# Reading a Nanobody Interface, Mutation by Mutation

## The surface being covered

The target is a dATP/dGTP diphosphohydrolase N-terminal domain-containing protein, known from a marine sediment metagenome. The binder is a nanobody, a single antibody domain that makes most of its contacts through three loops, CDR1 to CDR3.

The nanobody covers a largely helical surface of the target. Trp21, Phe25 and Tyr37 give it an aromatic centre. Leu20 lies to one side, Asn40 and Tyr41 to another, and Asp24, Lys28 and Asp33 add charge. In the starting design, Ile33 (CDR1), Phe52 (CDR2) and Ile100 (CDR3) all pack on the aromatic centre, while polar CDR2 residues reach the charged groups.

Target sequence: MSREQILNGISVERNRQDGLWGNDFDDKNTPNDWVAYVNNYLAQGAYDGRSEEYTVEKFRIALVKAATICVAAIEAIDRNGKCADRHYDKKENETILEEN

Starting nanobody: DVQLVESGGGVVQPGGSLRLSCVASGYAVSKLIMGWYRQAPGKEREKVAHIFMNGATSYADSAKGRFTISRDESKNTVYLQMNSLRPEDTAAYYCRAVNIFTGGDYWGQGTLVTVSS

Structure prediction before any mutation:
């Protein structure tokens, strides 16, 4: 599969995600939230020590999902100029909470 | 598999209040995107409010300042507190849950809210 075909596959998955939750969710995620989501998708393709069987196909799917959520994060950063702040961040948290 | 059961709908006068409840089973509400949607007769279903895994919320313009979404993790329940109700709020209200990791998209059966004098 060519690089272009791989990128098209990521675009298809990105459209599926956007149909499920949209920008409202994406715009509220902190950097730590985005990292946690990427890690969860990657872990779905890794051996977890249970009866689930590893396959290269599962790992490839996990990589596509992780790449796709990275695209969503970049889109949110480009749209907003930043990620959402953590509640431990002082004044910026208060400003962001007002922007439903 | 996630199941969602709404309750708390009813008939109220303009200016009144209602609290809708959505009891979830099969998954923790703190690990789902939870939301309320509504559909008035003859209209498209529309978003009312979301509460996200990190606790952040989002509201439709029509709900801002009057409606509050919240959750109680100990009861695995999401609420919609609706104040200052208007006749145009009359609709069937639906609870929705999305599991971003599995792609699960779940809807409740709906609860009817009627605002009339």
């Amino acid at each position: 599969m060519s690089r272009e075909q791989i990128l098209n596959g990521i675009s298809v998955e990105r459209n599926r995600q956007d149909g499920l939750w949209g920008n409202d969710f994406d715009d509220k995620n902190t950097p730590n939230d985005w990292v946690a989501y990427v890690n969860n998708y990657l872990a779905q393709g890794a051996y977890d020590g249970r009866s689930e069987e590893y396959t290269v196909e599962k790992f490839r799917i996990a990589l596509v999902k992780a790449a796709t959520i990275c695209v969503a994060a970049i889109e949110a950063i480009d749209r907003n100029g930043k990620c959402a702040d953590r509640h431990y961040d002082k004044k910026e948290n208060e400003t962001i909470l007002e922007e439903n | 598999d996630v199941q969602l059961v709404e309750s708390g709908g009813g008939v109220v006068q303009p200016g009144g209040s209602l609290r809708l409840s959505c009891v979830a089973s099969g998954y923790a509400v703190s690990k789902l995107i939870m939301g309320w949607y509504r559909q008035a007769p003859g209209k498209e279903r529309e978003k009312v409010a979301h509460i996200f895994m990190n606790g952040a919320t989002s509201y439709a313009d029509s709900a801002k300042g009057r409606f509050t979404i919240s959750r109680d993790e100990s009861k695995n329940t999401v609420y919609l507190q609706m104040n200052s109700l208007r006749p145009e709020d009359t609709a069937a209200y639906y609870c929705r849950a999305v599991n971003i990791f599995t792609g699960g998209d779940y809807w409740g059966q709906g609860t009817l809210v009627t605002v009339s004098s």

Residues are numbered straight along each chain, not by an antibody scheme. Both the structures and the effects on binding are computed, read from a model's judgement of each interface; nothing here was measured, and real binding is unknown.

Each round makes one mutation in the parent, the best design so far. A mutant predicted to be better becomes the new parent; otherwise the parent stays. Try to guess each answer before reading it.

## CDR2 beside Asp24, and the middle of CDR3

Q: Round 1 is Ser58→Arg in CDR2. Ser58 hydrogen-bonds to the target's Asp24 and packs against it. What does a long, positive side chain do here?

A: It is expected to hurt badly, so the parent stays. The model finds no pose for Arg58 that it trusts. Opposite charges should attract, so the likelier problem is arginine's bulk.

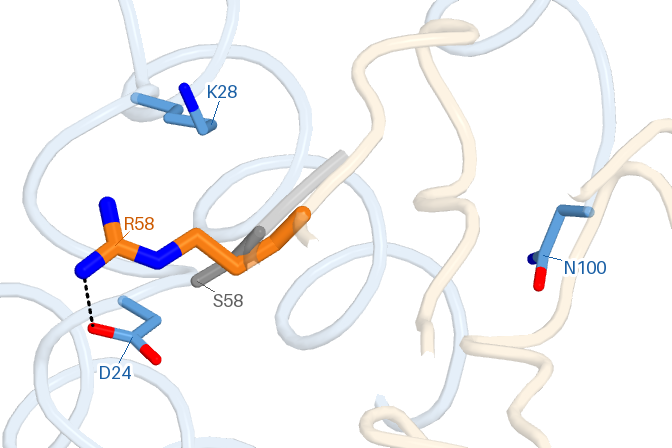
Ser58→Arg near the target's Asp24, Lys28 and Asn100, with the old side chain gray, the new one orange and the target's residues blue. In every panel, a dashed line is a polar contact in that particular model; the text counts only contacts that most of the models share.

Q: Round 2 is Ile100→Thr in CDR3. Ile100 packs on the target's Trp21, Phe25 and Tyr37, and its backbone hydrogen-bonds to Tyr41. Can a more polar side chain replace it?

A: The prediction is again a large loss, and the parent is unchanged. No reliable pose emerges for the mutant. Threonine is less greasy than isoleucine, which probably suits these aromatic neighbours poorly.

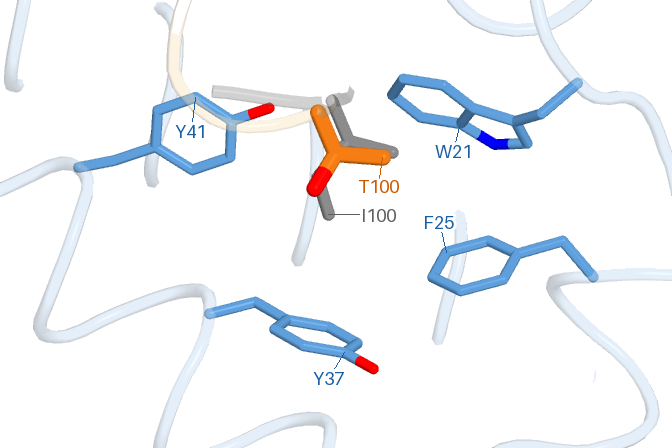
Ile100→Thr, laid onto the earlier design's pose, with the target's Trp21, Phe25, Tyr37 and Tyr41.

Q: Round 3 is Tyr59→Phe in CDR2, which removes one hydroxyl group. Tyr59 has no lasting contact with the target. Does the change matter?

A: Yes: it is expected to help, and the Phe59 design becomes the parent. Phe59 has no lasting contact with the target either, so the contacts leave the gain unexplained.

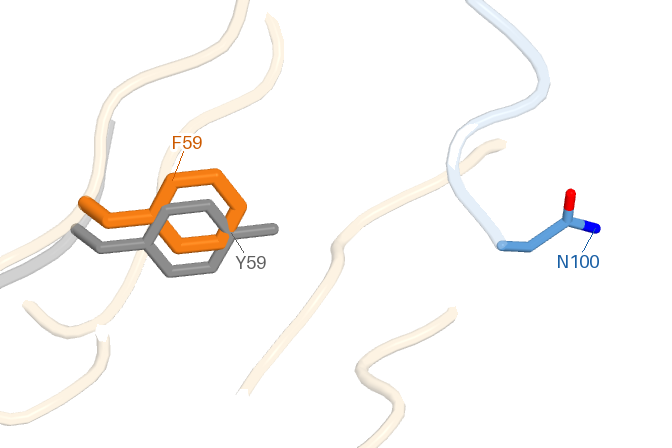
Tyr59→Phe, with the target's Asn100.

## The CDR3 flank at Leu20

Q: Round 4 is Arg96→Tyr in CDR3. The side chain of Arg96 hydrogen-bonds to the backbone of the target's Leu20. Can tyrosine take over?

A: This one is expected to hurt, and the parent stays. Tyr96 makes only slight contact with Leu20, the pose shifts, and the binder's His50 loses its hydrogen bond to the target's Asp24. Losing the arginine's hydrogen bond is a likely part of the cost.

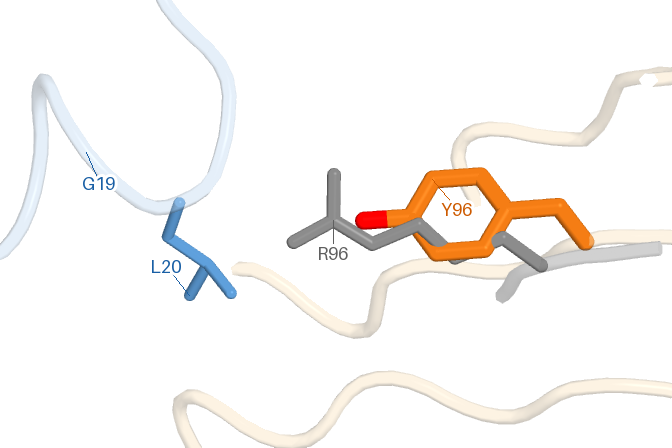
Arg96→Tyr, with the target's Gly19 and Leu20.

Q: Round 5 is Asp105→Glu, also in CDR3. Asp105 packs on the target's Leu20. Does a slightly longer side chain with the same charge change anything?

A: Hardly: the mutation is expected to be neutral, and the parent is kept. Glu105 still packs on Leu20. The pose shifts, and the binder's Ala56 gains a contact with the target's His87. Keeping the same charge and a similar size may explain the small effect.

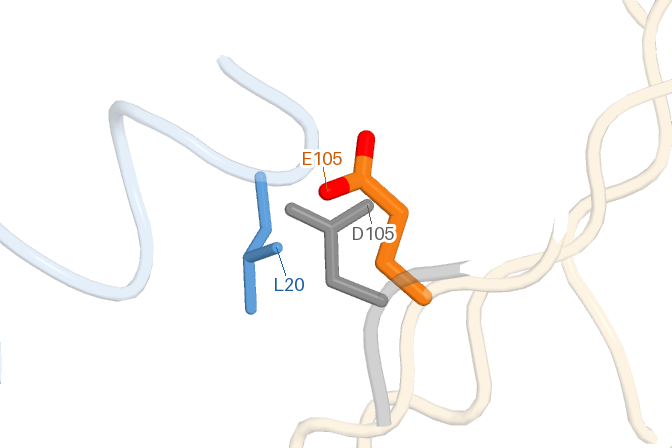
Asp105→Glu, with the target's Leu20.

## From Asp24 across the aromatic centre

Q: Round 6 returns to CDR2 with Ser58→Gly. In the current parent, Ser58 hydrogen-bonds to the target's Asp24. What if the side chain is simply removed?

A: Removing it is expected to hurt badly, and the parent stays. The model is left without a dependable pose. Glycine cannot replace the serine's side-chain contact, which is probably part of the problem.

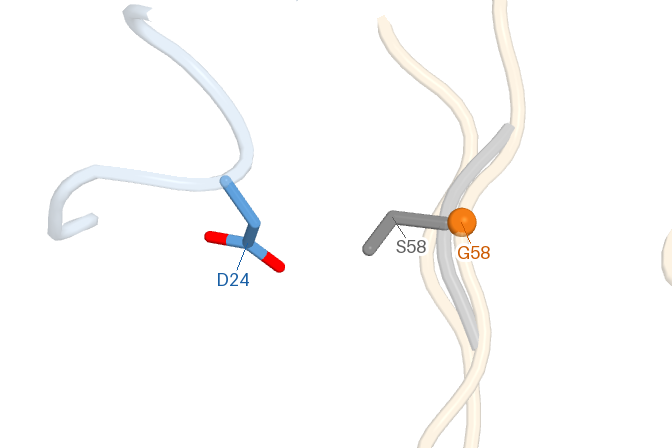
Ser58→Gly, laid onto the earlier design's pose, with the target's Asp24.

Q: Round 7 is Phe52→Trp in CDR2. Phe52 packs on the target's Asp24, Phe25 and Lys28. Would a larger aromatic ring system do more?

A: Far from it. The mutation is expected to hurt badly, so Phe52 remains in the parent, and no placement of Trp52 earns the model's confidence. Tryptophan keeps the aromatic character, so its extra size is the likelier fault.

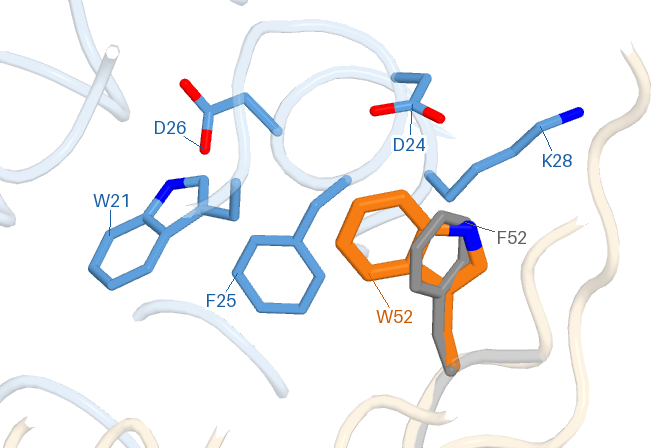
Phe52→Trp, laid onto the earlier design's pose, with the target's Trp21, Asp24, Phe25, Asp26 and Lys28.

Q: Round 8 is Phe101→Leu in CDR3. Phe101 packs on the target's Tyr37, Asn40 and Tyr41, and its backbone hydrogen-bonds to Gln44. Is a smaller greasy side chain enough?

A: Leucine is expected to hurt here, and the parent stands. Leu101 still packs on Asn40 and Tyr41 but loses Tyr37 and the backbone bond to Gln44. The pose shifts, and the binder's Ala56 picks up the target's His87. The smaller, non-aromatic side chain probably covers less of this tyrosine-rich area.

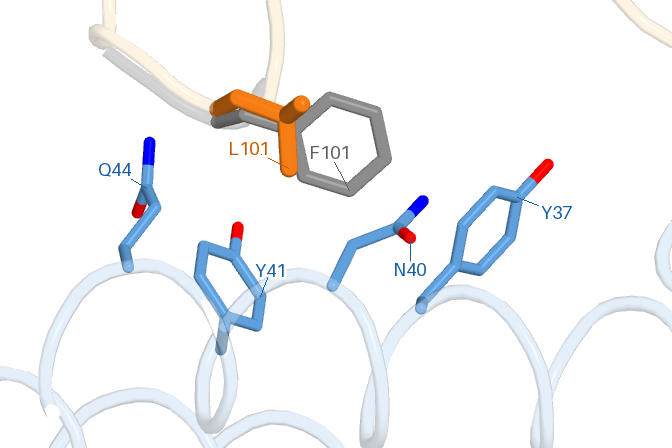
Phe101→Leu, with the target's Tyr37, Asn40, Tyr41 and Gln44.

Q: Round 9 is Ile33→Val in CDR1, a trim of one carbon. Ile33 packs on the target's Trp21 and Phe25. Is so small a loss tolerated?

A: Apparently not: it is expected to hurt badly, and the parent stays. The mutant has no pose the model can stand behind. Valine is just as greasy, so the lost bulk is the likely reason.

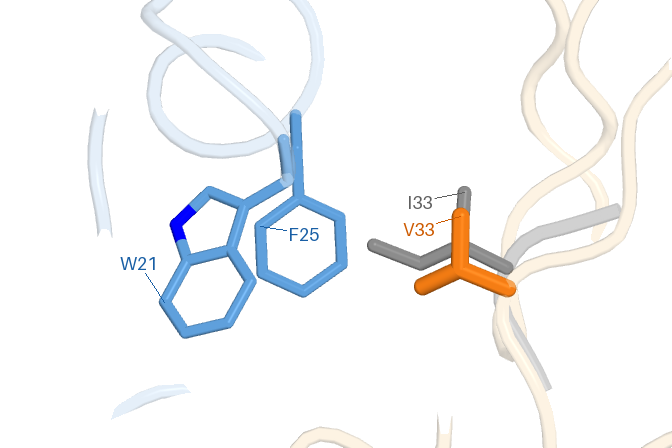
Ile33→Val, with the target's Trp21 and Phe25.

## CDR2 over Asp24 and Lys28

Q: Round 10 is Ser58→Val. Ser58 still hydrogen-bonds to the target's Asp24, and valine cannot do so with its side chain. What is the result?

A: The mutation is expected to help, and the Val58 design is the new parent. Val58 packs on both Asp24 and Lys28. The pose shifts, and the binder's His50 loses its hydrogen bond to Asp24. A compact, greasy side chain may gain more from packing here than it loses in polar contact.

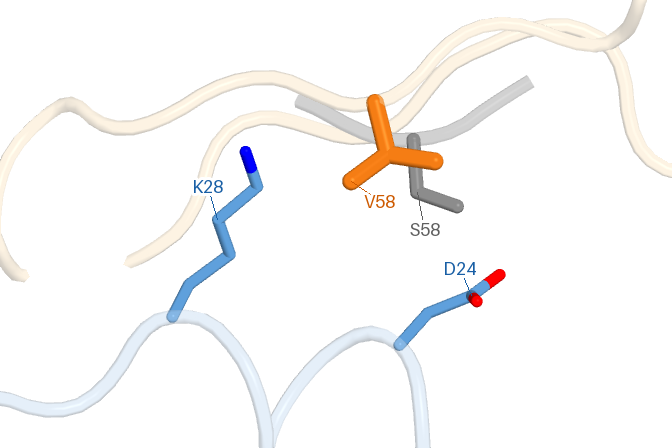
Ser58→Val, with the target's Asp24 and Lys28.

Q: Round 11 is Phe52→Ala. Phe52 packs on the target's Asp24, Phe25 and Lys28. What happens when most of its side chain goes?

A: A large loss is predicted, and the parent is unchanged. No convincing pose is found. Alanine is probably too small to replace the phenylalanine's packing.

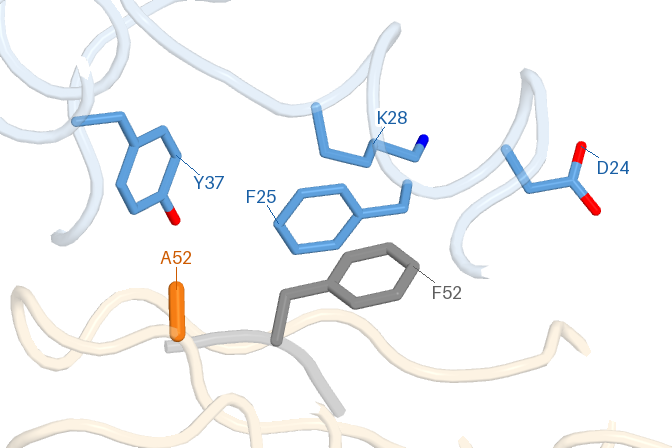
Phe52→Ala, with the target's Asp24, Phe25, Lys28 and Tyr37.

Q: Round 12 is Thr57→Asp in CDR2. Thr57 makes only marginal contact with the target's Lys28. Does a negative charge strengthen it?

A: No real change is expected, and the parent stays. Asp57 touches Lys28 as lightly as Thr57 did. Opposite charges can attract, but with so little contact the new charge probably counts for little.

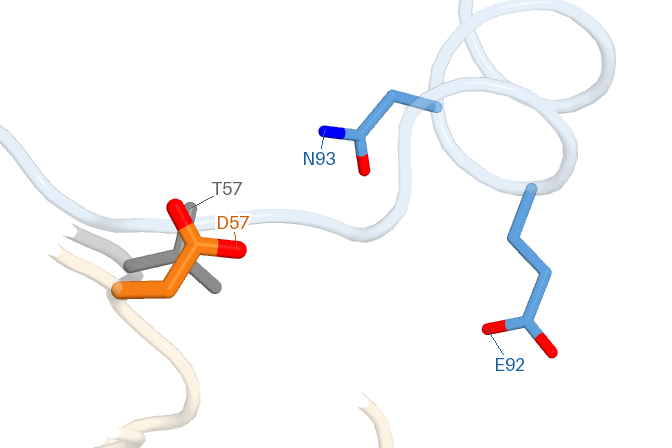
Thr57→Asp, with the target's Glu92 and Asn93.

## The CDR3 centre and the CDR2 turn

Q: Round 13 is Ile100→Leu. Ile100 packs on the target's Trp21, Phe25 and Tyr37, with its backbone bonded to Tyr41. Leucine has the same number of carbons. Is it a fair swap?

A: It is expected to hurt badly, and the parent keeps Ile100. Yet Leu100 shows the same packing and the same backbone hydrogen bond, so the listed contacts do not explain the loss. A subtle difference in side-chain shape is possible, but unproven.

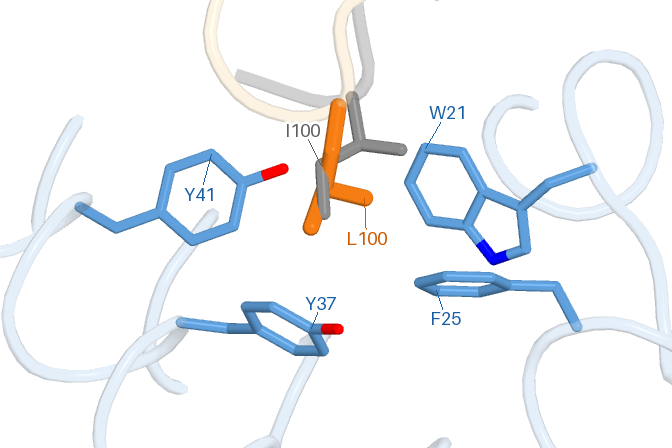
Ile100→Leu, with the target's Trp21, Phe25, Tyr37 and Tyr41.

Q: Round 14 is Asn54→His in CDR2. The side chain of Asn54 hydrogen-bonds to the backbone of the target's Lys28 and to Asp33. Can histidine, also polar, do the same work?

A: Histidine is expected to hurt badly, leaving the parent in place. His54 packs on Lys28 and hydrogen-bonds to the target's Asn29, but both original hydrogen bonds are gone. The new contacts probably do not make up for them.

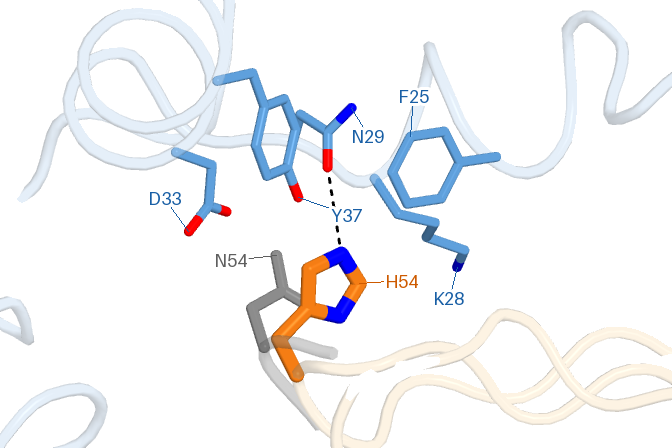
Asn54→His, with the target's Phe25, Lys28, Asn29, Asp33 and Tyr37.

Q: Round 15 is Phe52→Asn. Phe52 packs on the target's Asp24, Phe25 and Lys28. Might a polar side chain suit the two charged neighbours?

A: The model expects it to hurt badly, and the parent stays. Asn52 gets no pose worth trusting. Asparagine is smaller and more polar, so it is probably a poor substitute for greasy packing.

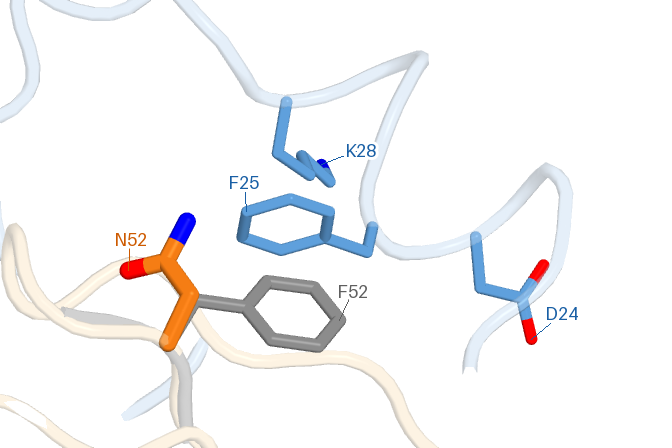
Phe52→Asn, laid onto the earlier design's pose, with the target's Asp24, Phe25 and Lys28.

## The CDR3 tip and the CDR2 loop

Q: Round 16 is Gly103→Tyr in CDR3. Gly103 only grazes the target's Arg16 and Leu20. What does a large side chain add?

A: It is expected to help, and the Tyr103 design becomes the parent. Tyr103 hydrogen-bonds to the target's Glu13 and Gln17 and packs on both, as well as on Arg16, Leu20 and Trp21. The binder's Val98 loses its packing on Leu20. Tyrosine is both large and able to hydrogen-bond, which likely suits this mixed surface.

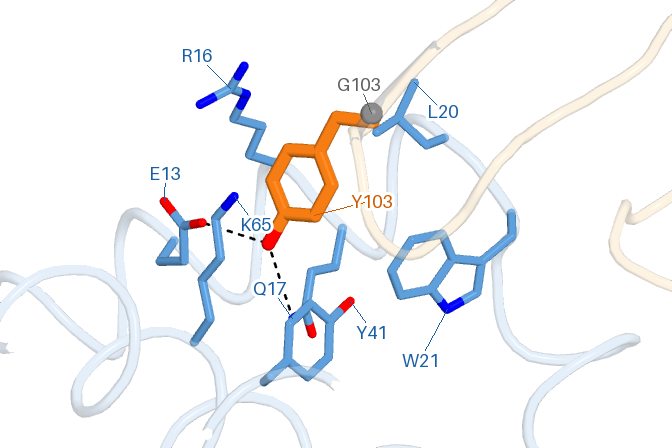
Gly103→Tyr, with the target's Glu13, Arg16, Gln17, Leu20, Trp21, Tyr41 and Lys65.

Q: Round 17 is Phe52→Leu. Phe52 packs on the target's Asp24, Phe25 and Lys28. Is a greasy side chain without a ring sufficient?

A: Leucine, too, is expected to hurt badly, and the parent holds. Leu52 still packs on Phe25 and Lys28 but loses Asp24. The missing aromatic ring is a plausible cause.

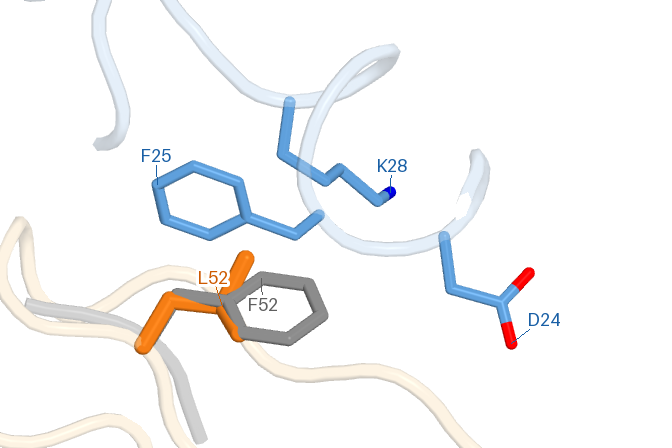
Phe52→Leu, with the target's Asp24, Phe25 and Lys28.

Q: Round 18 is Gly55→Thr in CDR2. Gly55 makes only a faint contact with the target's His87. Does adding a side chain help?

A: The mutation is expected to make little difference, so the parent stays. Thr55 has no lasting contact with the target. There was little contact to lose, and none is gained.

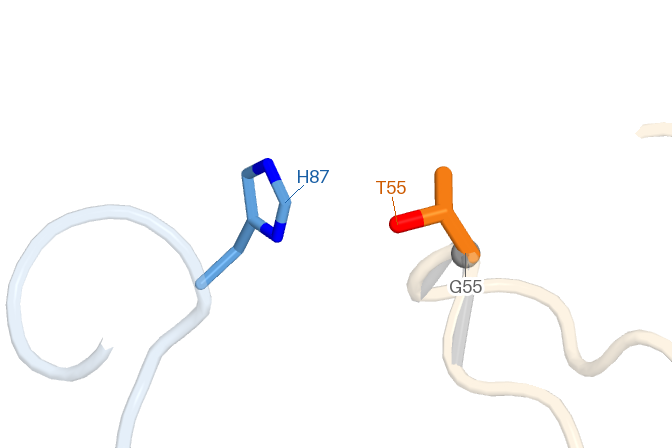
Gly55→Thr, with the target's His87.

Q: Round 19 is Asn54→Tyr. Asn54 hydrogen-bonds to the backbone of the target's Lys28 and to Asp33. Would a large aromatic side chain serve?

A: It is expected to hurt badly, and the parent is unchanged. The model cannot place the mutant with confidence. Tyrosine is much bulkier than asparagine, which is probably hard to accommodate.

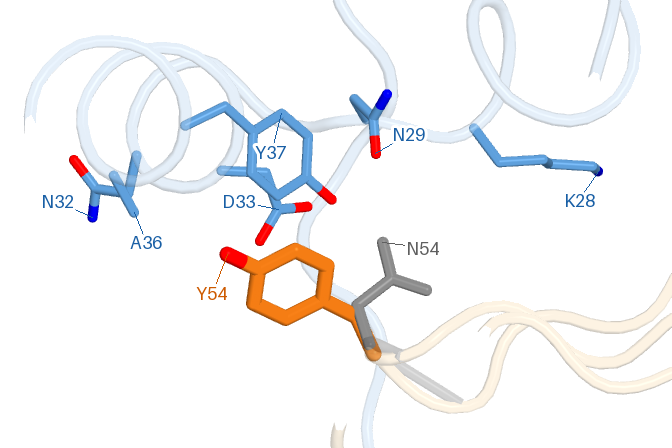
Asn54→Tyr, laid onto the earlier design's pose, with the target's Lys28, Asn29, Asn32, Asp33, Ala36 and Tyr37.

## The design that emerges

The overall best is the parent from round 16, which carries Tyr59→Phe, Ser58→Val and Gly103→Tyr. It is predicted to be far better than the starting design.

Best design: DVQLVESGGGVVQPGGSLRLSCVASGYAVSKLIMGWYRQAPGKEREKVAHIFMNGATVFADSAKGRFTISRDESKNTVYLQMNSLRPEDTAAYYCRAVNIFTYGDYWGQGTLVTVSS

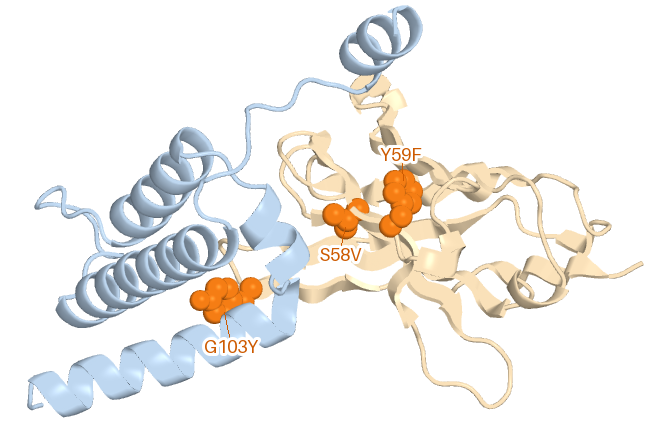
The whole final complex, with the target pale blue, the binder pale orange and the side chains that differ from the start shown as orange spheres.

## What this target wants from a binder

The predictions favor a greasy core on the target's Trp21 and Phe25. Keep Ile33, Phe52 and Ile100: every replacement tried at these positions is expected to hurt badly. At 52, larger, smaller, polar and non-aromatic side chains all fail. At 100, even leucine fails with its contacts intact, so matching contacts is no guarantee.

Around that core, keep Phe101 near Tyr37, Asn40 and Tyr41, Asn54 for its hydrogen bonds to Lys28 and Asp33, and Arg96 for its bond to the backbone of Leu20. Position 58 favors a compact, greasy valine over serine, arginine or glycine. Position 103 rewards a large side chain that can also hydrogen-bond, though only tyrosine was tried.

Positions 55, 57 and 105 look tolerant of the single changes tested. Phe59 is favored for reasons the contacts do not show. Above all, avoid trimming or polarizing the core, and avoid adding bulk where a side chain already fits closely.